Designing a minibinder against an addiction module antidote protein

The target is an addiction module antidote protein from Pseudomonadota, or possibly one domain of it: MTITKKINVSELPEFDAAEYLNSEEEVAAYLTAVLEENDPALLAAALGDIARSRGMSQIAKDSGITREALYKALRPGSEPRFDTISRVCTALGIRLVAQPMH

The starting minibinder has 91 residues: DIRKRLIALLARIETGGRRPSDIPFEEKILIFKFAIIFSRMSEEQLKELIKRLEEAESEEEKKRVVEEFLSKLAAEASSGGSLSFKVKRIN

Computed backbone of the complex, before any changes:
């Protein structure tokens, strides 16, 4: 077929990582790749993706953070306190472990 | 958000339009790495990539544009020393 059709990117649906996070193994892989970037804002956004795949209301309940505060802390570009990150990870059943870089 | 729309396009190209629930684990890893790379892309790089994709007139041309762009970013990341990325087709 030789018919060409130009794409207008602004008219495409948006990617939502939460739709790709169906198992704990996928969540762990995503978070690991994000952590390798050493970027707190990226980490916050990724935790937001994971929290949405699990349900924001449930994560708020399990973390002891209000849903509004959680939503704001995990927006793209946010740099939340480590306490917030730690509570969210615990609510998600995720344990962060230090490894030497060597 | 135009970044998210771009990432969605790239995921569709890589997966052949399959649903997320039908995608194998290893292919999802590649998609996650796309999402990470493009979330960190500069505004200038983003605009350039979108312009080239919108000018592309065939699916093969779009794939070539994507592969070239990712290869360029991988080369720059290796120079910066923090991100290793390989672009591979998923069976």
């Amino acid at each position: 077929m030789t018919i060409t059709k130009k794409i207008n990117v602004s008219e495409l649906p948006e990617f939502d990582a939460a739709e790709y996070l169906n198992s704990e193994e996928e969540v762990a892989a995503y978070l690991t790749a994000v952590l390798e970037e050493n970027d707190p804002a990226l980490l916050a956004a990724a935790l937001g993706d994971i929290a949405r795949s699990r349900g924001m209301s449930q994560i708020a309940k399990d973390s002891g953070i209000t849903r509004e505060a959680l939503y704001k802390a995990l927006r793209p570009g946010s740099e939340p306190r480590f306490d917030t990150i730690s509570r969210v990870c615990t609510a998600l059943g995720i344990r962060l472990v230090a490894q030497p870089m060597h | 958000d135009i970044r998210k729309r771009l990432i969605a396009l790239l995921a569709r190209i890589e997966t052949g339009g399959r649903r997320p629930s039908d995608i194998p684990f290893e292919e999802k890893i590649l998609i996650f790495k796309f999402a990470i790379i493009f979330s960190r892309m500069s505004e200038e790089q983003l605009k350039e990539l979108i312009k080239r994709l919108e000018e592309a007139e065939s699916e093969e041309e779009k794939k070539r544009v994507v592969e070239e762009f990712l290869s360029k970013l991988a080369a720059e990341a290796s120079s910066g020393g923090s991100l290793s990325f390989k672009v591979k087709r998923i069976n």

The site runs from the target's loop-rich N-terminal stretch, past the aromatic Phe15 and Tyr20, to a helix that mixes hydrophobic residues with the acidic Glu26 and Glu37. The binder meets it mainly through helices 1 and 2. All structures and outcomes here are a model's predictions, plausible but untested by experiment.

Each candidate is made from, and compared with, the best design so far, called the template. Substitutions carry forward only when a candidate improves on it. Residues belong to the binder unless marked as the target's.

1. What do p.Pro20Tyr and p.Phe32Ala do? They make binding less likely, by the model. On helix 2, Phe32 touches target Tyr20, Leu21, Glu26 and Tyr30, while alanine reaches only the last. The loop's new tyrosine adds a hydrogen bond to target Glu19, but losing either the large ring or the rigid proline may outweigh it.

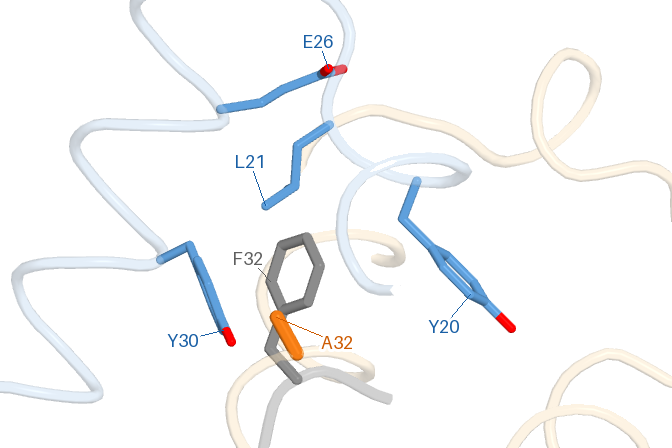
The p.Phe32Ala site, with the old side chain gray, the new one orange, and target Tyr20, Leu21, Glu26 and Tyr30 blue. Throughout, dashed lines are the polar contacts of just the one model drawn; the text goes by what most predictions agree on, which may be fewer bonds.

2. How do p.Asp1Ser and p.Arg5Met fare? The predicted chance of binding holds steady. Ser1 keeps a backbone hydrogen bond to target Glu14. On helix 1, methionine preserves arginine's packing but loses its salt bridge to target Glu14 and hydrogen bond to target Leu12, so both seem dispensable.

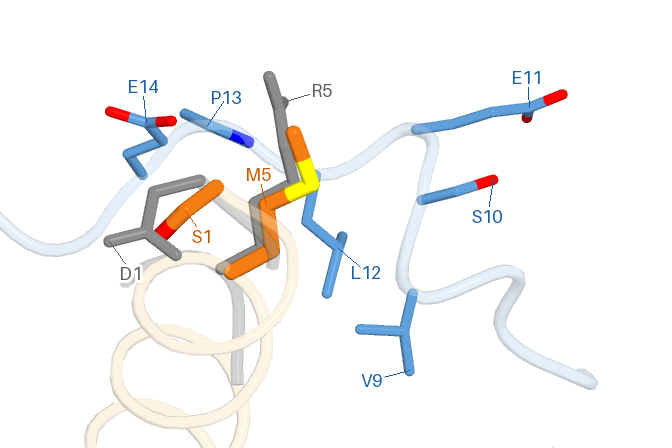
Substitutions p.Arg5Met and p.Asp1Ser beside target Val9 through Glu14.

3. What about p.Leu6Ser with p.Phe32Val? The model sees little difference. Position 6 only grazes target Val9 either way. Val32 retains target Tyr20 and Tyr30 as partners, suggesting that a smaller hydrophobic side chain suffices if it reaches both rings.

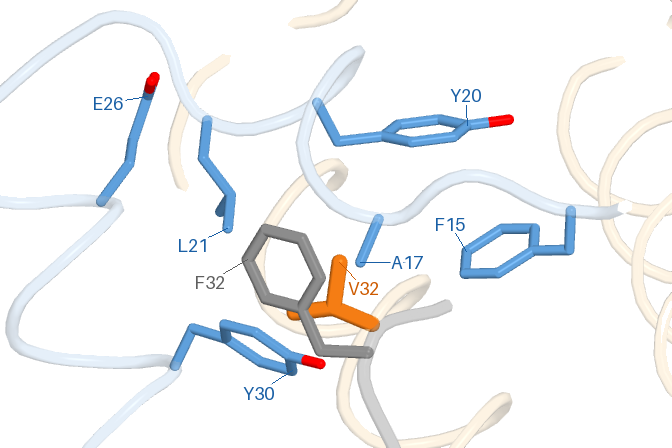
The p.Phe32Val site among target Tyr20, Leu21, Glu26 and Tyr30.

4. What happens with p.Phe32His and p.Ile36Leu? This candidate is far less likely to bind, by the model. It cannot be placed reliably, so there are no new contacts to explain why. Polar histidine may suit the hydrophobic patch poorly, or leucine may fit badly where Ile36 meets target Ala33, Val34 and Glu37.

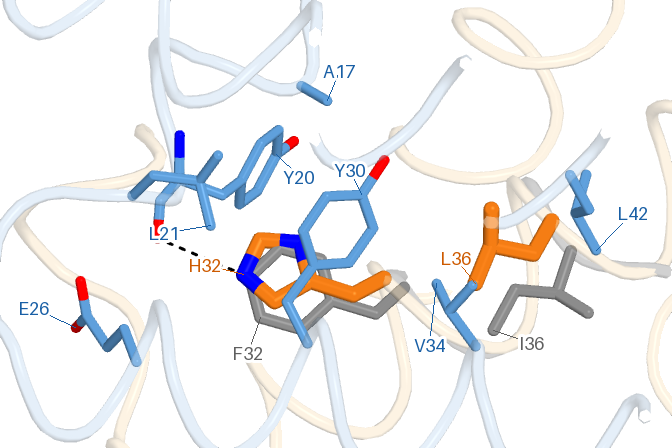
Substitutions p.Phe32His and p.Ile36Leu with target Tyr20, Leu21, Tyr30 and Val34.

5. Do p.Pro20Gln and p.Glu54Gln help? No, predicted binding becomes less likely. Gln20 trades packing against target Glu19 for hydrogen bonds to that residue's backbone and target Asn22. On helix 3, position 54 moves its hydrogen bond from target Val9 to Ile7. Either change could be responsible.

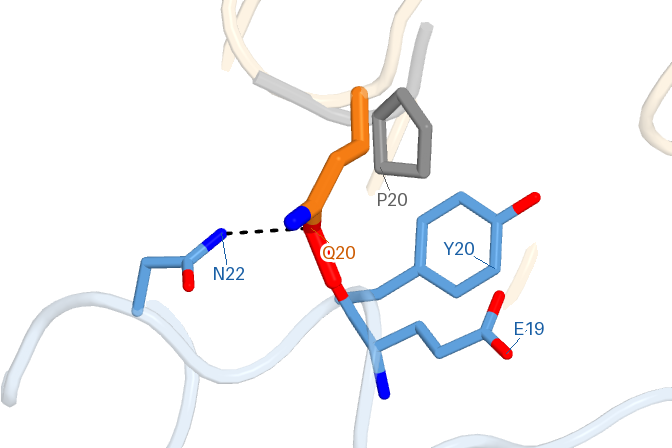
The p.Pro20Gln site near target Glu19, Tyr20 and Asn22.

6. Where do p.Phe25Asn and p.Glu57Tyr lead? The modelled odds of binding fall. Phe25, on helix 2, lies across target Glu25, Glu26 and Ala29, a surface asparagine hardly reaches. That loss may outweigh the new packing of loop residue Tyr57 against target Thr4 and Lys6.

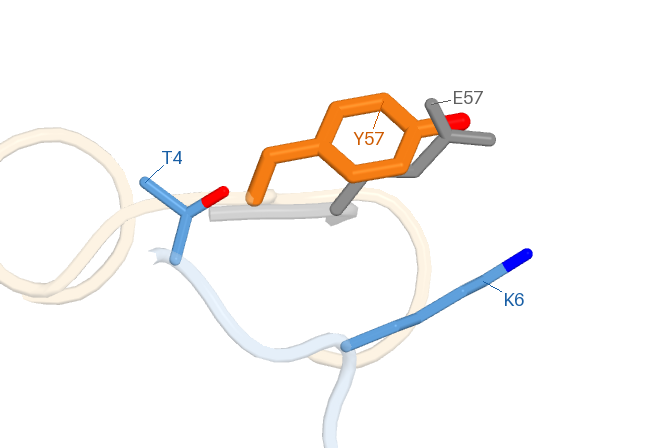
The p.Glu57Tyr site beside target Thr4 and Lys6.

7. What comes of p.Lys4Ser and p.Lys62Trp? Binding is about as likely as before, by the model. Ser4 keeps the backbone-to-backbone hydrogen bond with target Phe15 and adds another to that residue. On helix 4, tryptophan rests against target Ile7 as lysine does, finding no new partner for its bulk.

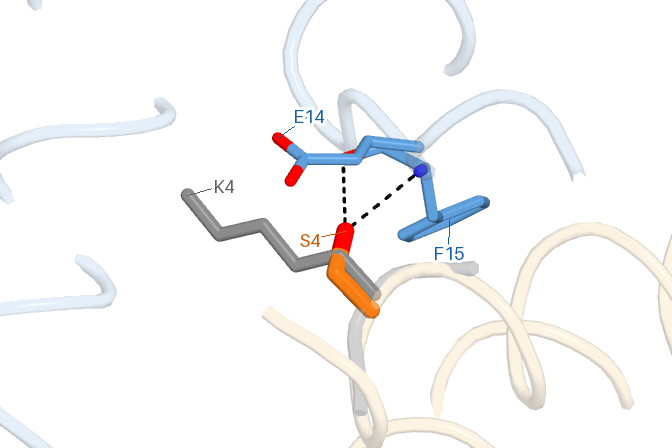
The p.Lys4Ser site beside target Glu14 and Phe15.

8. Do p.Arg40Phe and p.Glu54Asp change the outlook? The prediction scarcely moves. Phe40, on helix 2, gives up a salt bridge with target Glu37 but reaches target Leu42, perhaps an even trade. Asp54 leaves target Val9 for target Lys6, a reasonable neighbor for an acid.

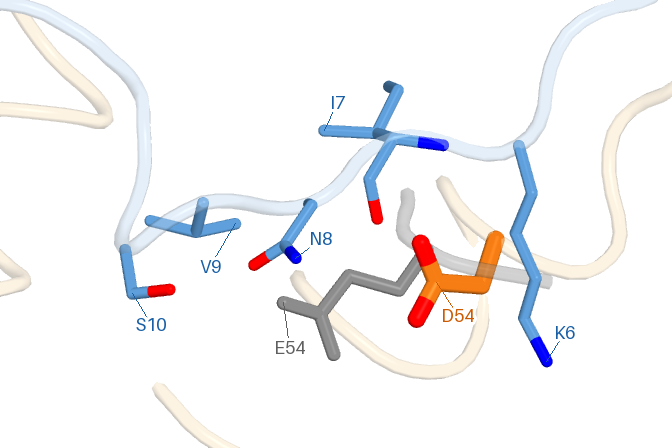
The p.Glu54Asp site along target Lys6 through Ser10.

9. How about p.Lys4Gly and p.Ala11Ile? The model finds this candidate about as likely to bind as the template. Glycine loses contact with target Glu14 but keeps the backbone bond to target Phe15, which needs no side chain. Ile11 gains contact with that phenylalanine while Ile31 loses it.

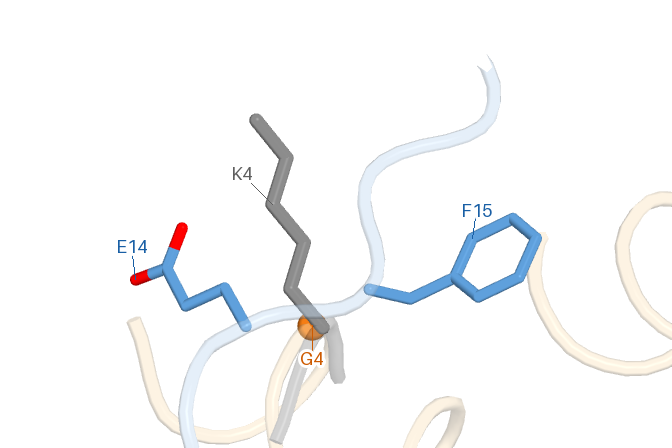
The p.Lys4Gly site with target Glu14 and Phe15.

10. What follows from p.Arg5Lys and p.Pro20Leu? Binding is less likely, the model says. Lys5 loses the salt bridge to target Glu14, though candidate 2 tolerates that. Leu20 keeps proline's partners, but Ile31 parts from target Tyr20. Three different proline replacements now accompany setbacks, hinting that its rigidity shapes the loop.

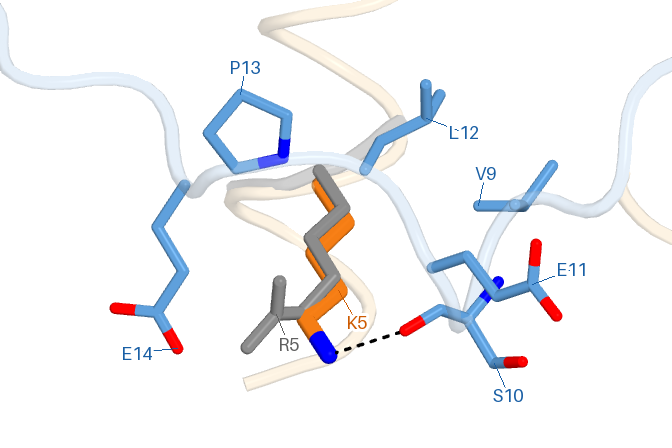
The p.Arg5Lys site along target Val9 through Glu14.

11. Do p.Arg5Gln and p.Lys28Asn suit this target? Together they lower the predicted likelihood of binding. Gln5 keeps its packing but not the salt bridge to target Glu14. On helix 2, Asn28 replaces lysine's salt bridge to target Glu26 with a hydrogen bond and loses target Asn22. The missing charge at 28 is a plausible cause.

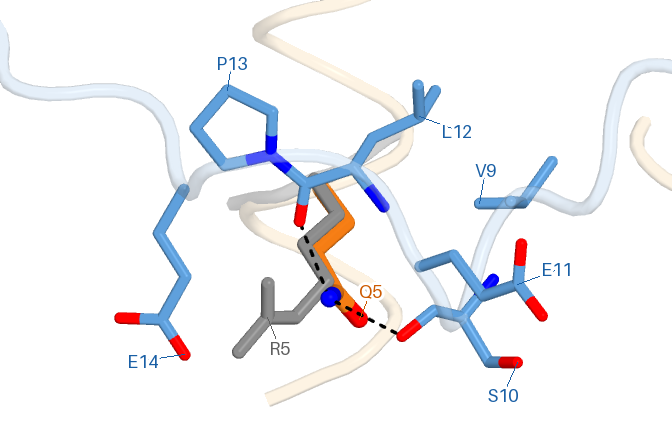
The p.Arg5Gln site along target Val9 through Glu14.

12. What do p.Ile7Leu and p.Lys28Ser bring? This candidate is less likely to bind, by the model. Leu7 still touches target Phe15. The short Ser28 hydrogen-bonds to target Glu26 but loses the salt bridge, along with target Tyr20 and Asn22, pointing to a role for lysine's charge and reach.

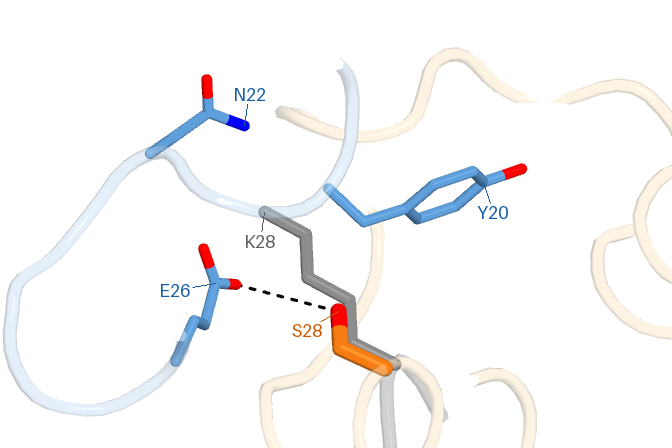
The p.Lys28Ser site near target Tyr20, Asn22 and Glu26.

13. How do p.Phe25Met and p.Glu54Gln perform? The computed chance of binding drops. Met25 keeps target Glu25 and Glu26 but misses Ala29, and Gln54 lets go of target Val9. Candidate 3 tolerates similar losses, so these contacts alone do not explain the result.

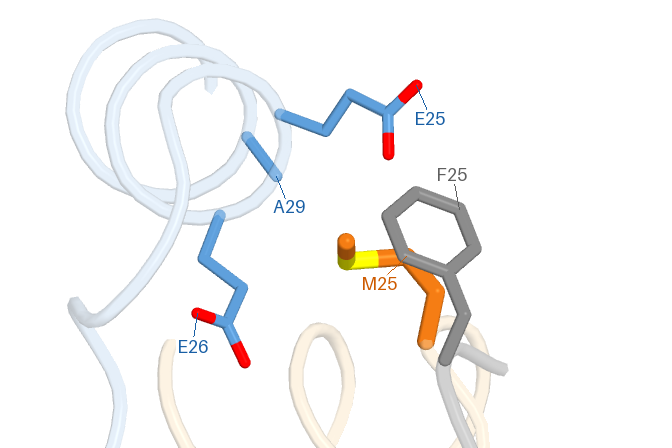
The p.Phe25Met site against target Glu25, Glu26 and Ala29.

14. What happens with p.Ile7Thr and p.Ala11Val? The candidate is more likely to bind, by the model, and becomes the template. On helix 1, Thr7 maintains contact with target Phe15. Where Ala11 only brushes target Tyr20, valine nestles against both rings. That fuller hydrophobic packing may explain the gain, although neither substitution is tested alone.

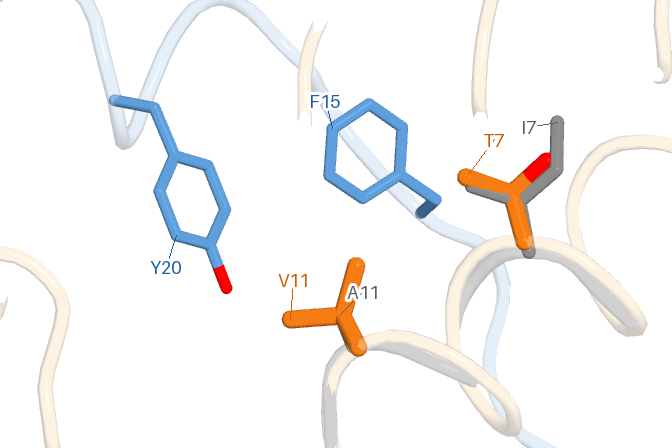
Substitutions p.Ala11Val and p.Ile7Thr beside target Phe15 and Tyr20.

15. Do p.Arg12Leu and p.Lys33Arg add anything? Predicted binding stays about as likely. Neither old residue has a steady partner, whereas Leu12 meets target Met1 and Ile3, and Arg33 forms a salt bridge with target Glu36. The binder also shifts and sheds contacts elsewhere, possibly cancelling those gains.

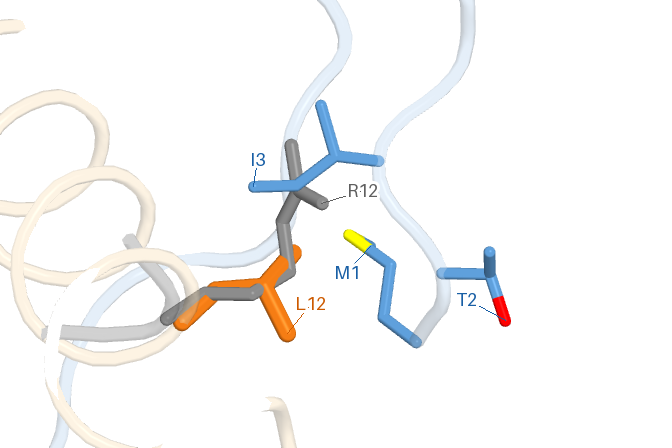
The p.Arg12Leu site near target Met1, Thr2 and Ile3.

16. What about p.Asp1Ser with p.Lys62Gln? The model rates binding more likely, and both substitutions join the template. Ser1 keeps the backbone bond to target Glu14. Lys62 simply rests against target Ile7, while glutamine also hydrogen-bonds to its backbone and touches target Lys6. Arg12 and Leu53 gain contacts on the same stretch. Gln62 seems the likelier contributor, though it is not isolated.

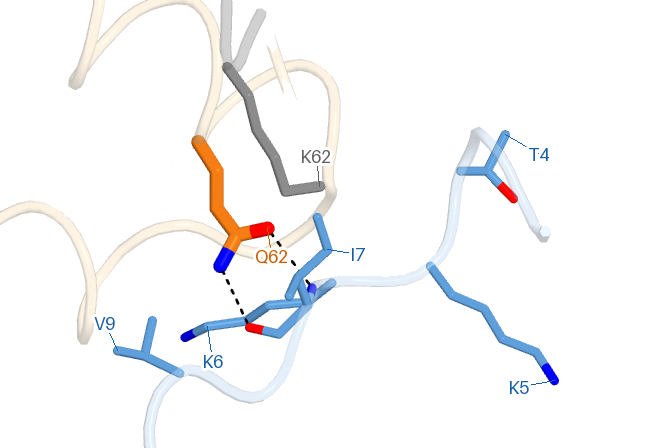
The p.Lys62Gln site along target Thr4, Lys5, Lys6, Ile7 and Val9.

17. How do p.Phe25Tyr and p.Ser82Thr compare? They leave the modelled odds essentially unchanged. Tyrosine covers target Glu25, Glu26 and Ala29 as phenylalanine does, suggesting either ring serves. Loop position 82 only skims target Met101, before and after.

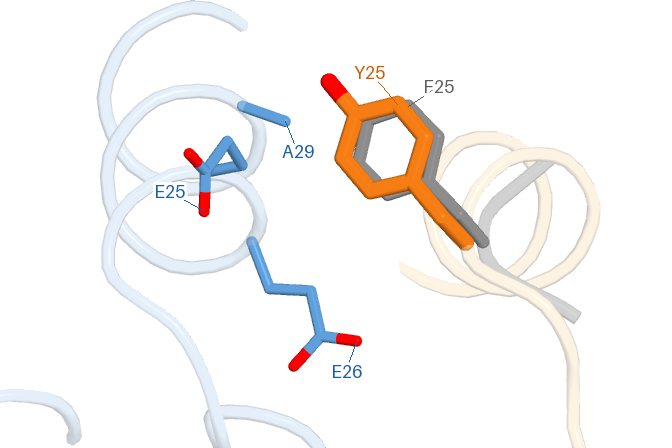
The p.Phe25Tyr site against target Glu25, Glu26 and Ala29.

18. What is the effect of p.Ser1Met and p.Lys28Glu? Binding becomes far less likely, by the model. Met1 preserves the backbone bond to target Glu14. Glu28 loses target Tyr20 and puts a negative charge beside target Glu26, probably turning an attraction into repulsion.

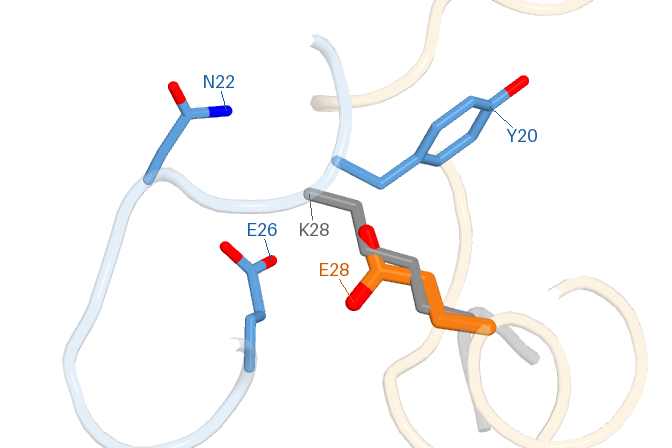
The p.Lys28Glu site near target Tyr20, Asn22 and Glu26.

19. Where do p.Arg12Met and p.Glu54Thr take the design? The predicted likelihood of binding falls sharply. Position 12 leaves target Ile7 for target Met1 and Ile3, and positions 53, 54 and 56 all lose backbone hydrogen bonds to target Lys6. A loosened hold on this stretch may be the cause, arising from either substitution or both.

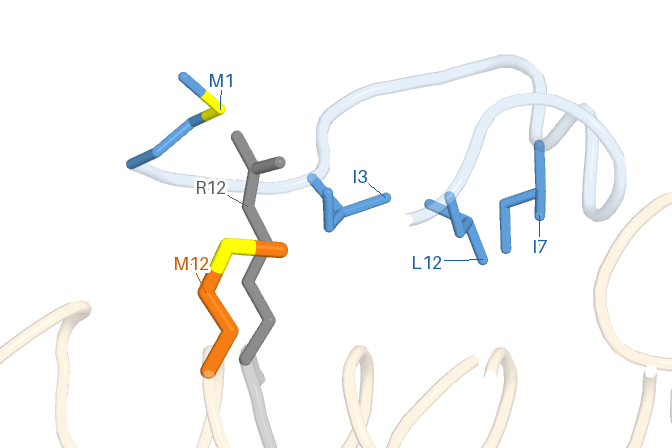
The p.Arg12Met site among target Met1, Ile3, Ile7 and Leu12.

The best design is candidate 16, which carries p.Asp1Ser, p.Ile7Thr, p.Ala11Val and p.Lys62Gln. By the model, it is far more likely to bind than the starting design, and its interface is predicted with confidence.

Its sequence is: SIRKRLTALLVRIETGGRRPSDIPFEEKILIFKFAIIFSRMSEEQLKELIKRLEEAESEEEQKRVVEEFLSKLAAEASSGGSLSFKVKRIN

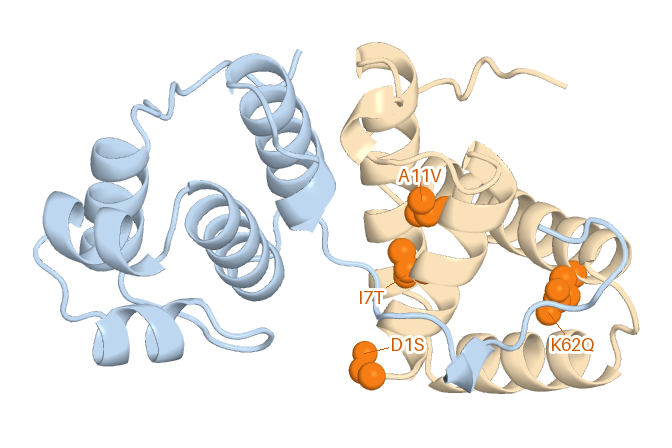
The whole final complex, with the target pale blue, the binder pale orange and side chains that differ from the start as orange spheres.

So what does this target want from a binder? The predictions favor hydrophobic cover for target Phe15, Tyr20 and Tyr30. Val11, accompanied by Thr7, joins Ile31 over the first two rings, and phenylalanine or valine at 32 spans the last two. They also favor an aromatic ring at 25, proline at 20, and a long, positive lysine at 28 facing target Glu26. Along target Lys6 and Ile7, the preferred arrangement uses Gln62, Arg12 and backbone hydrogen bonds from around Glu54. Positions 1 and 4 bond through their backbones and appear more forgiving.

Because the substitutions come in pairs, these preferences are inferences. The predictions argue most strongly against an acid at 28, His32 paired with Leu36, and Met12 paired with Thr54. They also discourage short polar residues at 25 or 28 and replacing Pro20, even when the replacement offers extra hydrogen bonds.